# Fitting a nanobody to a Double Cache domain

How does a binder grip a surface made mostly of β-strands, where aromatic rings and aliphatic side chains lie among polar and charged groups? It must cover the greasy parts without stranding the polar ones. That is the problem posed by this site on a Double Cache domain-containing protein from unclassified Desulfobulbaceae.

Target sequence: MAGEWQRTDGGYLIKVNNVQRDGKATVKYFNPRPIHVAQATISRQEGLIKLFLKLQDKGYEGSTYTLYYYAEKDAMAGFYYQAAMDRTYQVIFIRKDKTD

Starting binder, a nanobody: QVQLVESGGGLVQAGGSLRLSCAASGYTPSIAILGWFRQAPGKEREGVAAMSTLWDATLYADSVKGRFTISRDKGKNTVYLQMDSLKPEDTATYYCAALVPAGGPTVKFQWGQGTQVTVSS

Co-folded model of the target and the binder:
């Protein structure tokens, strides 16, 4: 799940680095400027690989991504929860600038 | 509320095939993943195959890759699991599941009642 991931409907970017065995990872989020990440966890849920991302900074407090990895497409898909508007969106991230 | 109805389970000889169907009904505007999970007696429930509703991306457990195929009927919220080259270890209750929002940042799987698949030697 490490890599750079771009949301298909905009300039939103997730960078995932340093994925650890306990599910901790270094995750950065951009829109297009950096937004601080309060929490990031990679885990398994019912056999699916899941990325949970909670944002912080003014305007993003409590907003989250819950994303699942689709190996056949090399993509992530799931939900963005926009806390400020109490709205949930379906979203897709594709790997940006593959090197392999 | 989303309701999921499975069908197509049964008893089959090893090496045989079955096709499972799952129809999703009720309020469904936010289903992100629709798929199949299974649970054998005394084991934890595990994911078998899943499909994104936004674009036909699929997931398979390693144990079923090349043998099982998930598909969906466009225009309907129906997903199918074609199960070929069945083995006795595939014996389980198979559940259809949908990933839906559950309030605020929370998402959950909504589960069907399950259909039994039994593979005899």

Every structure and binding outcome here is a prediction, with no laboratory measurement behind it. Numbering runs sequentially along each chain, without an antibody scheme. Each candidate makes its swaps in the binder and is compared with the working design, the best so far.

## 1. T58V/V100T

The binder's Thr58, in CDR2, hydrogen-bonds to target Glu72, while Val100, in CDR3, grazes target Phe79. Is binding lost with T58V/V100T?

No, it is predicted to be preserved, and the working design stays. Val58 bonds to Glu72 through its backbone, and Thr100 still grazes Phe79. Valine and threonine have similar shapes, which may be enough here.

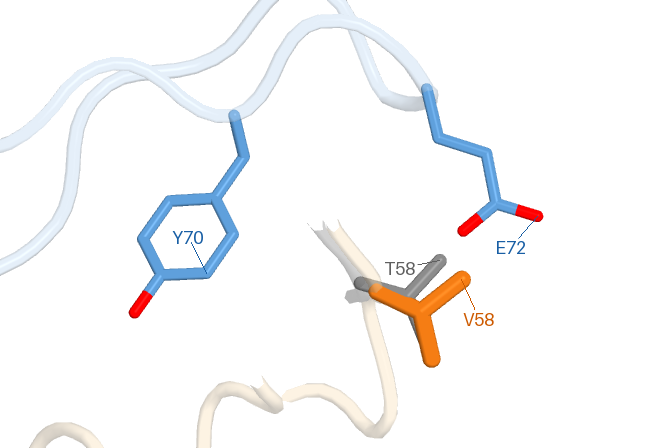
T58V beside target Tyr70 and Glu72, with the old side chain gray, the new one orange and target residues blue. These views use one predicted model apiece and draw its polar contacts as dashes; the text follows the consensus of the predictions, so the two can differ.

## 2. G104I

Gly104, in CDR3, lightly touches target Tyr81, Asp86 and Thr88. Is G104I worth synthesizing for tighter binding?

No, it is predicted to bind worse. The candidate has no reliable bound structure to inspect. The loop may need glycine's small size or backbone freedom.

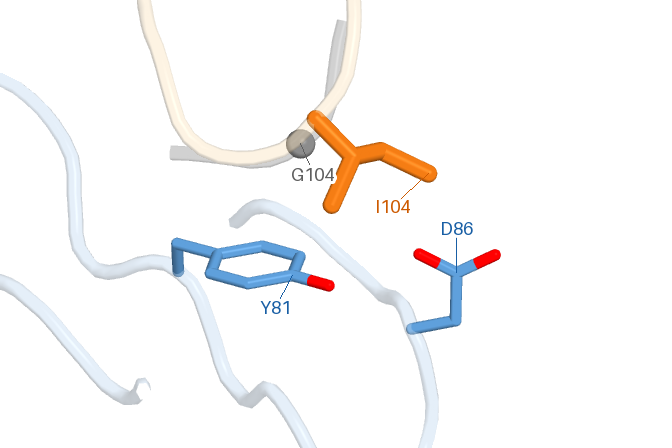
G104I with target Tyr81 and Asp86.

## 3. S52I

Ser52, in CDR2, rests against target Tyr70. Does S52I send binding up, down or flat?

Up, by prediction, and this becomes the working design. Ile52 keeps Tyr70 and also reaches target Ala77 and Ile92. A branched hydrocarbon probably fills this nonpolar patch better than a small hydroxyl, outweighing the hydrogen bonds lost from binder Gly47 and Thr58.

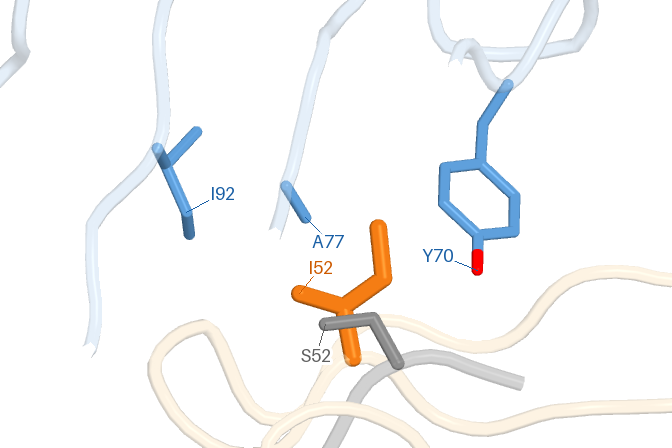
S52I with target Tyr70, Ala77 and Ile92.

## 4. A32R/I33M

In CDR1, Ala32 lies against target Gly78 and Phe79, and Ile33 against target Tyr70. Is A32R/I33M a neutral change?

No, it is predicted to be highly detrimental, and no dependable complex emerges. A long, charged arginine may not fit where alanine sat, though methionine could share the blame.

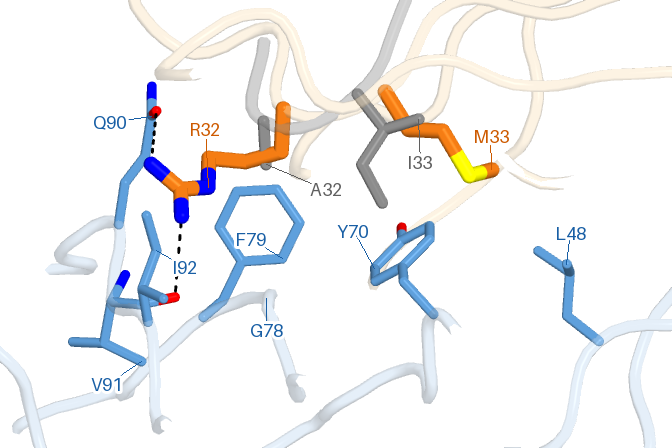
A32R/I33M with target residues including Tyr70, Gly78, Phe79 and Gln90.

## 5. T53Y/L99E

Thr53, in CDR2, hydrogen-bonds to target Gln90, and Leu99, in CDR3, contacts target Tyr68 and Phe79. Is binding lost with T53Y/L99E?

Yes, predicted binding declines sharply, and the binder's placement becomes uncertain. Burying a carboxylate against aromatic rings is usually costly, and tyrosine may be too large to replace threonine. Either could be responsible.

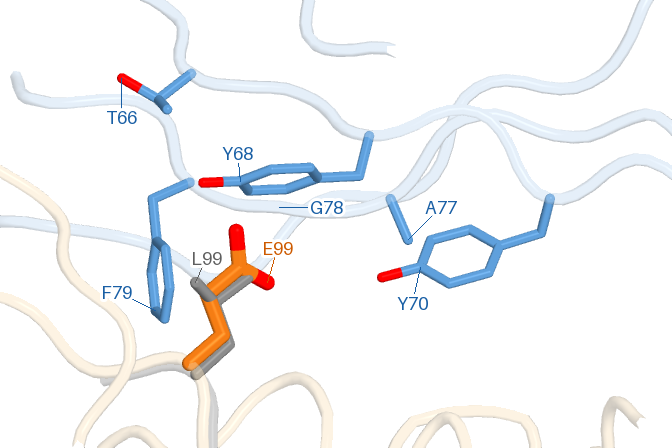
L99E with target residues including Tyr68 and Phe79.

## 6. A32V

The binder's Ala32 sits against target Gly78 and Phe79. Would A32V be worth making for a tighter grip?

No, it is expected to bind worse. Val32 adds contacts with target Ala77 and Gln90, but binder Ile52 leaves target Ile92 and binder Thr53 loses its bond to Gln90. The extra bulk seems to displace its neighbors, which would also fit the arginine result.

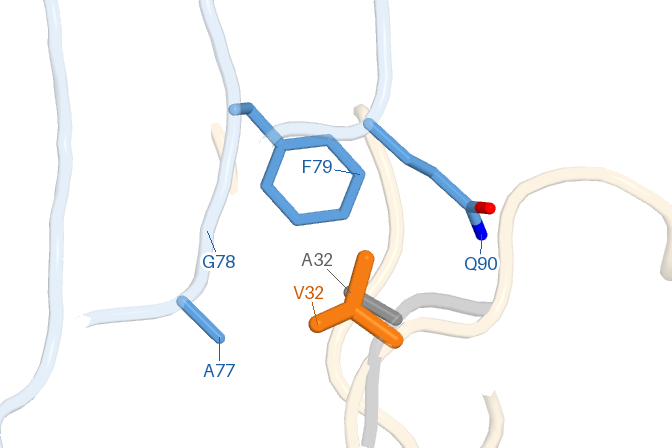
A32V with target Ala77, Gly78, Phe79 and Gln90.

## 7. L59Y/G104S

Leu59, in CDR2, touches target Tyr70, Glu72 and Lys73, while Gly104 skims target Tyr81, Asp86 and Thr88. Up, down or flat for L59Y/G104S?

Far down, in the prediction, with no trustworthy bound arrangement. Both replacements of Gly104 have now fared poorly, consistent with a need for glycine, but here the bulkier Tyr59 may also be at fault.

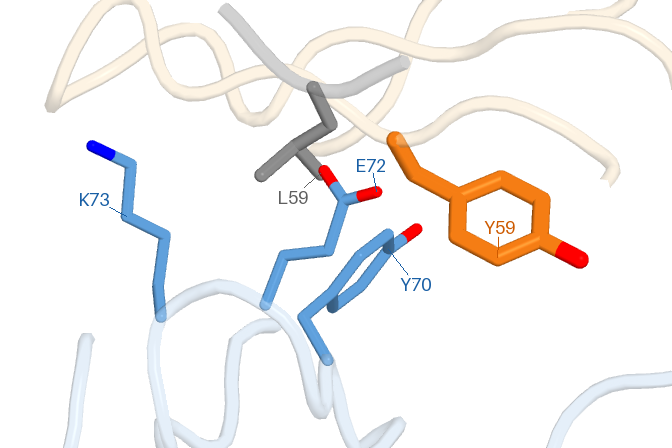
L59Y with target Tyr70, Glu72 and Lys73.

## 8. L54W

Leu54, in CDR2, lies along target Gln90, Val91 and Ile92. Is L54W neutral for binding?

No, it is computed to be detrimental. Trp54 keeps those partners and adds target Ala77, but Ile52 loses target Ile92, and the hydrogen bonds from binder Thr53 and Tyr60 disappear. The large ring probably unsettles the rest of the loop.

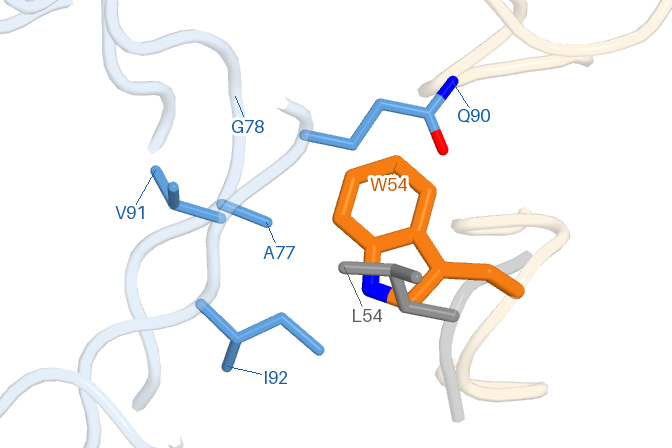
L54W with target residues including Ala77, Gln90, Val91 and Ile92.

## 9. V107A

Val107, in CDR3, contacts target Thr66 and Phe79. Does V107A cost binding?

Yes, predicted binding declines. Ala107 touches the same residues, presumably covering them less fully. The salt bridge from binder Arg45 to target Glu46 also goes.

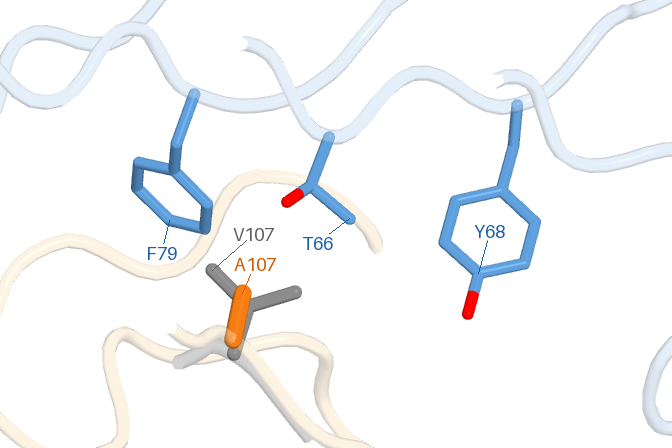
V107A with target Thr66, Tyr68 and Phe79.

## 10. P101W

Pro101, in CDR3, rests on target Phe79 and Thr88. If we want tighter binding, should we synthesize P101W?

No, it is predicted to be weaker. Trp101 keeps both contacts and even hydrogen-bonds to Thr88, yet binder Ile52 and Thr53 lose their holds on target Ile92 and Gln90, respectively. Proline's compact, rigid ring may help seat the whole binder.

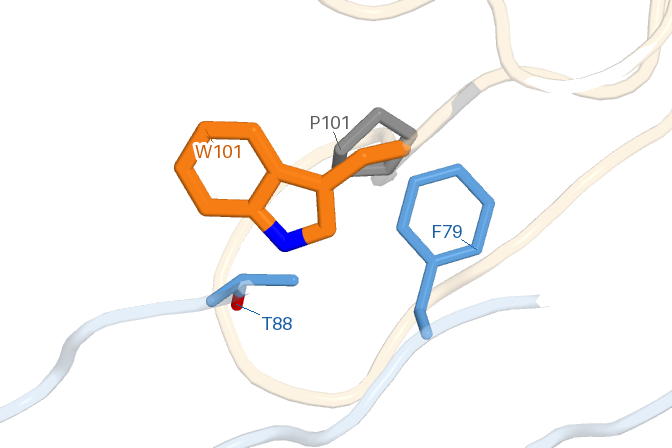
P101W with target Phe79 and Thr88.

## 11. I52K

The binder's Ile52 spans target Tyr70, Ala77 and Ile92. Does I52K move binding up, down or not at all?

Down, as modelled. Lys52 retains Tyr70 and Ala77 but misses Ile92. Isoleucine outperforms both serine and lysine, suggesting that this patch rewards nonpolar bulk more than length.

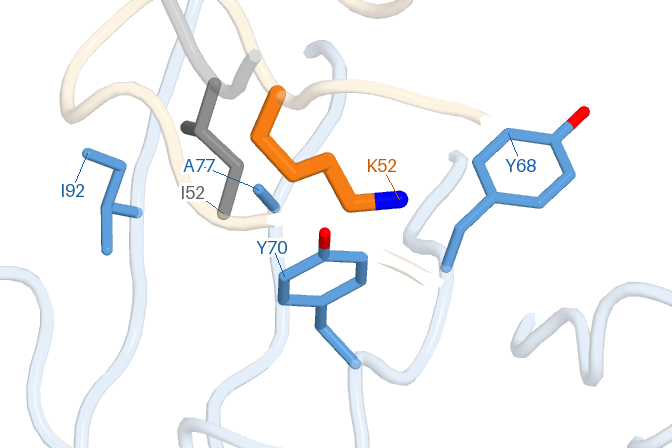
I52K with target Tyr68, Tyr70, Ala77 and Ile92.

## 12. I31R/V107K

Ile31, in CDR1, bonds through its backbone to target Gln90, and Val107 meets target Thr66 and Phe79. Is I31R/V107K a neutral pair?

No, it is predicted to be very damaging, leaving no credible bound structure. Lysine would bring a charge to a spot where valine already outperforms alanine, though its effect cannot be separated from arginine's.

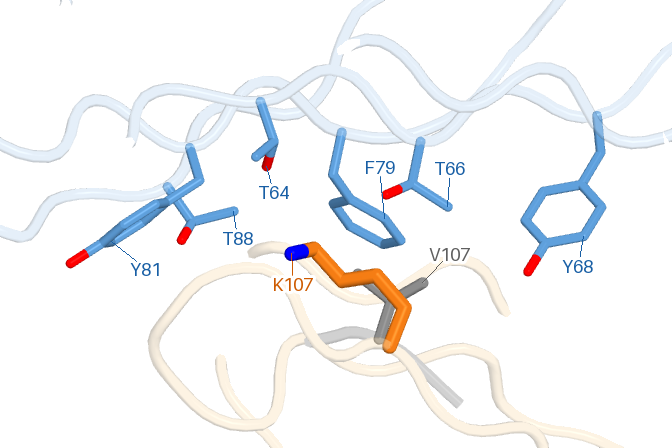
V107K with target residues including Thr66, Tyr68 and Phe79.

## 13. W55N/A57T

In CDR2, Trp55 contacts target Thr8, Ala75, Ile92 and Ile94, while Ala57 brushes target Lys73. Is binding lost with W55N/A57T?

No, a gain is predicted, and both swaps enter the working design. Asn55 only grazes Ile92, and Thr57 still brushes Lys73. Meanwhile, binder Ile31 trades its bond to target Gln90 for contacts with Phe79, Thr88 and Tyr89. Removing the big ring may let the binder settle differently, but neither swap can claim the gain alone.

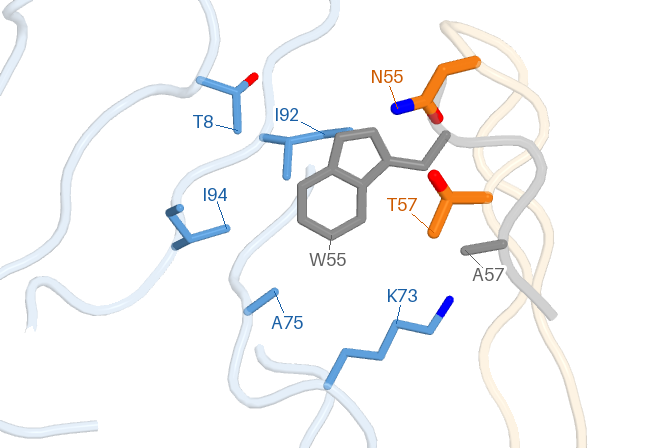
W55N/A57T with target Thr8, Lys73, Ala75, Ile92 and Ile94.

## 14. T53V/T57A

The binder's Thr53 hydrogen-bonds to target Gln90, and Thr57 just reaches target Lys73. Is T53V/T57A worth making for stronger binding?

No, the prediction is weaker binding. Val53, lacking a hydroxyl, merely skims Gln90, while Ala57 lies against Lys73. The missing hydrogen bond is a plausible cause, but returning to alanine at 57 may matter too.

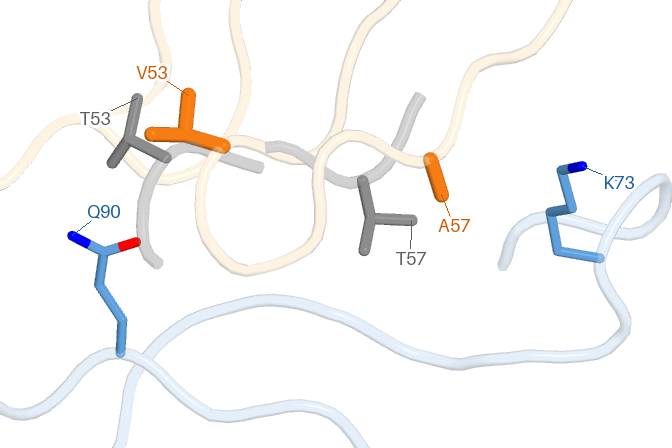
T53V/T57A with target Lys73 and Gln90.

## 15. P29S

Pro29, in CDR1, has no lasting contact with the target. Up, down or flat for P29S?

Up, by computation, so Ser29 joins the working design. Its backbone hydrogen-bonds to target Gln90. Binder Ile31 gives up its recent contacts and bonds to Gln90 again, and Ala32 returns to target Phe79. Without proline's ring, the loop can probably present its backbone more favorably.

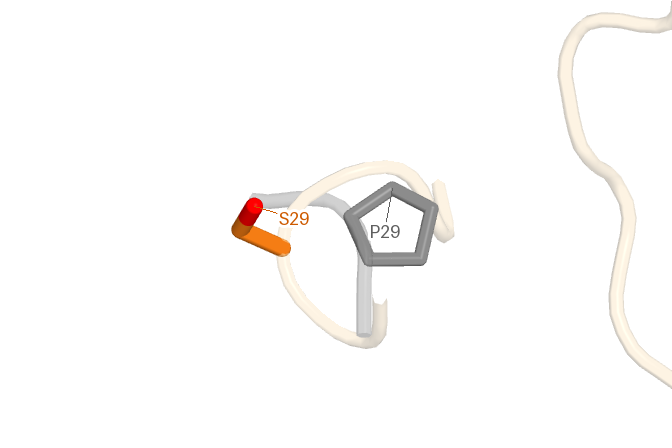
P29S, with the old binder laid onto the new pose and no target residue close enough to draw.

## 16. L34I

Leu34, in CDR1, makes no persistent target contact. Is L34I neutral?

Yes, it is predicted to be about neutral, and we keep leucine. Ile34 also stays clear of the target, so this conservative swap probably leaves the interface alone.

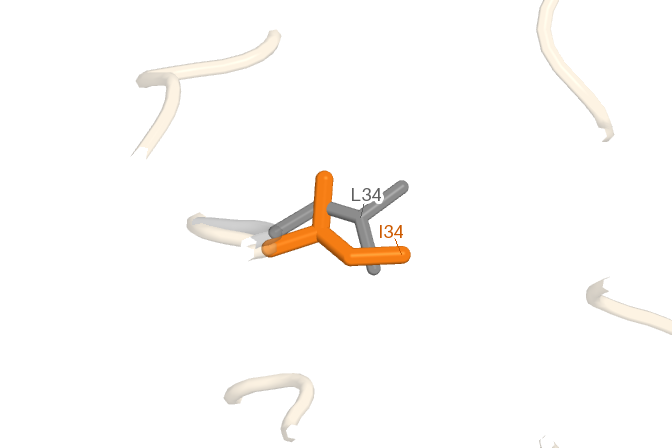
L34I, with no target residue near enough to draw.

## 17. I31L/I33N

The backbone of binder Ile31 bonds to target Gln90, and Ile33 lies against target Tyr70 and Ala77. Do we lose binding with I31L/I33N?

Yes, predicted binding falls steeply. Leu31 keeps the backbone bond, while Asn33 touches and hydrogen-bonds to Tyr70 but loses Ala77. A polar amide in this greasy patch is the likelier culprit, although the swaps are not tested apart.

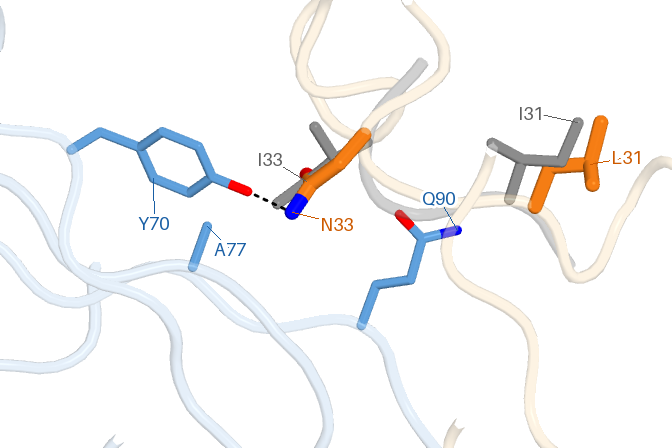
I31L/I33N with target Tyr70, Ala77 and Gln90.

## 18. T106R/F109W

In CDR3, Thr106 has no stable target contact, and Phe109 touches target Gln45, Glu46 and Tyr68. Is T106R/F109W worth synthesizing for tighter binding?

Yes, predicted binding improves, and both swaps are kept. Trp109 lies against target Leu48 and Tyr68 and hydrogen-bonds to the latter, while binder Ala50 gains contact with target Tyr70. Tryptophan offers both a broad ring and an NH donor, which may explain the gain. Arg106 finds no steady partner, but could contribute indirectly.

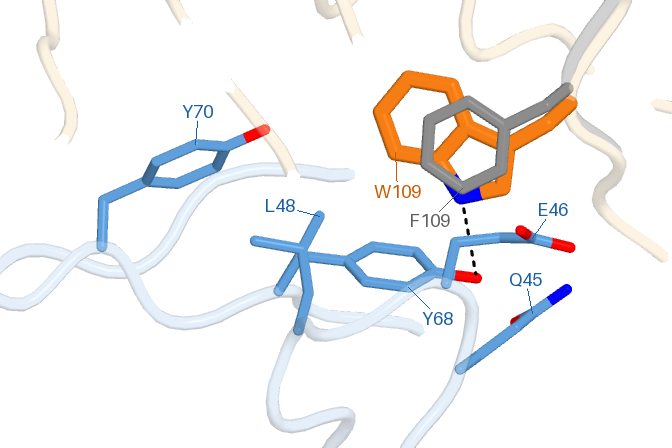
F109W with target Gln45, Glu46, Leu48, Tyr68 and Tyr70.

## What does this target want?

The best design carries P29S/S52I/W55N/A57T/T106R/F109W. It is predicted to bind far better than the starting nanobody, with a confidently modelled interface.

Final sequence: QVQLVESGGGLVQAGGSLRLSCAASGYTSSIAILGWFRQAPGKEREGVAAMITLNDTTLYADSVKGRFTISRDKGKNTVYLQMDSLKPEDTATYYCAALVPAGGPRVKWQWGQGTQVTVSS

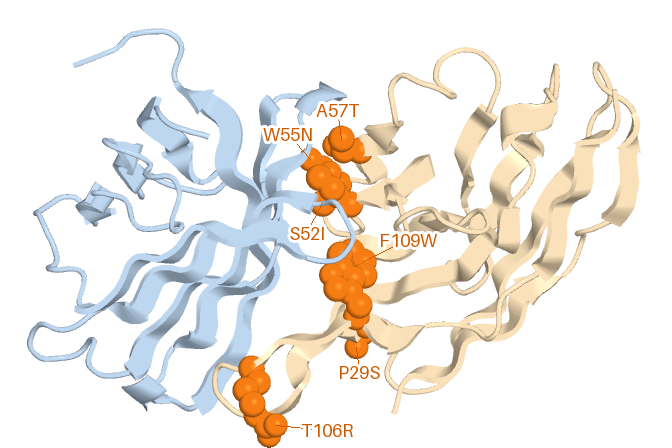
The whole final complex, with the target pale blue, the binder pale orange and side chains that differ from the start as orange spheres.

The predictions favor moderately sized nonpolar side chains over the target's hydrophobic face. Binder Ile33 and Ile52 together cover target Tyr70, Ala77 and Ile92, with Leu54 and Leu59 alongside. Binder Leu99, Pro101 and Val107 gather around target Phe79, and the larger Trp109 finds room at target Leu48 and Tyr68.

The favored polar contacts lie around that core. Target Gln90 bonds to binder Thr53 and to the backbones of Ser29 and Ile31. Target Glu46 and Glu72 form salt bridges with the framework's Arg45 and Lys65, respectively, though neither binder residue is varied here.

The predictions also favor keeping Ala32 and Gly104 small, and Asn55/Thr57 over the original tryptophan and alanine. They argue against tryptophan at 54 or 101, alanine at 107 and lysine at 52. Less certainly, since the evidence comes from paired swaps, they discourage polar or charged side chains at 33, 99 and 107. Above all, they favor side chains that fit without dislodging their neighbors, because a new contact can cost more than it brings.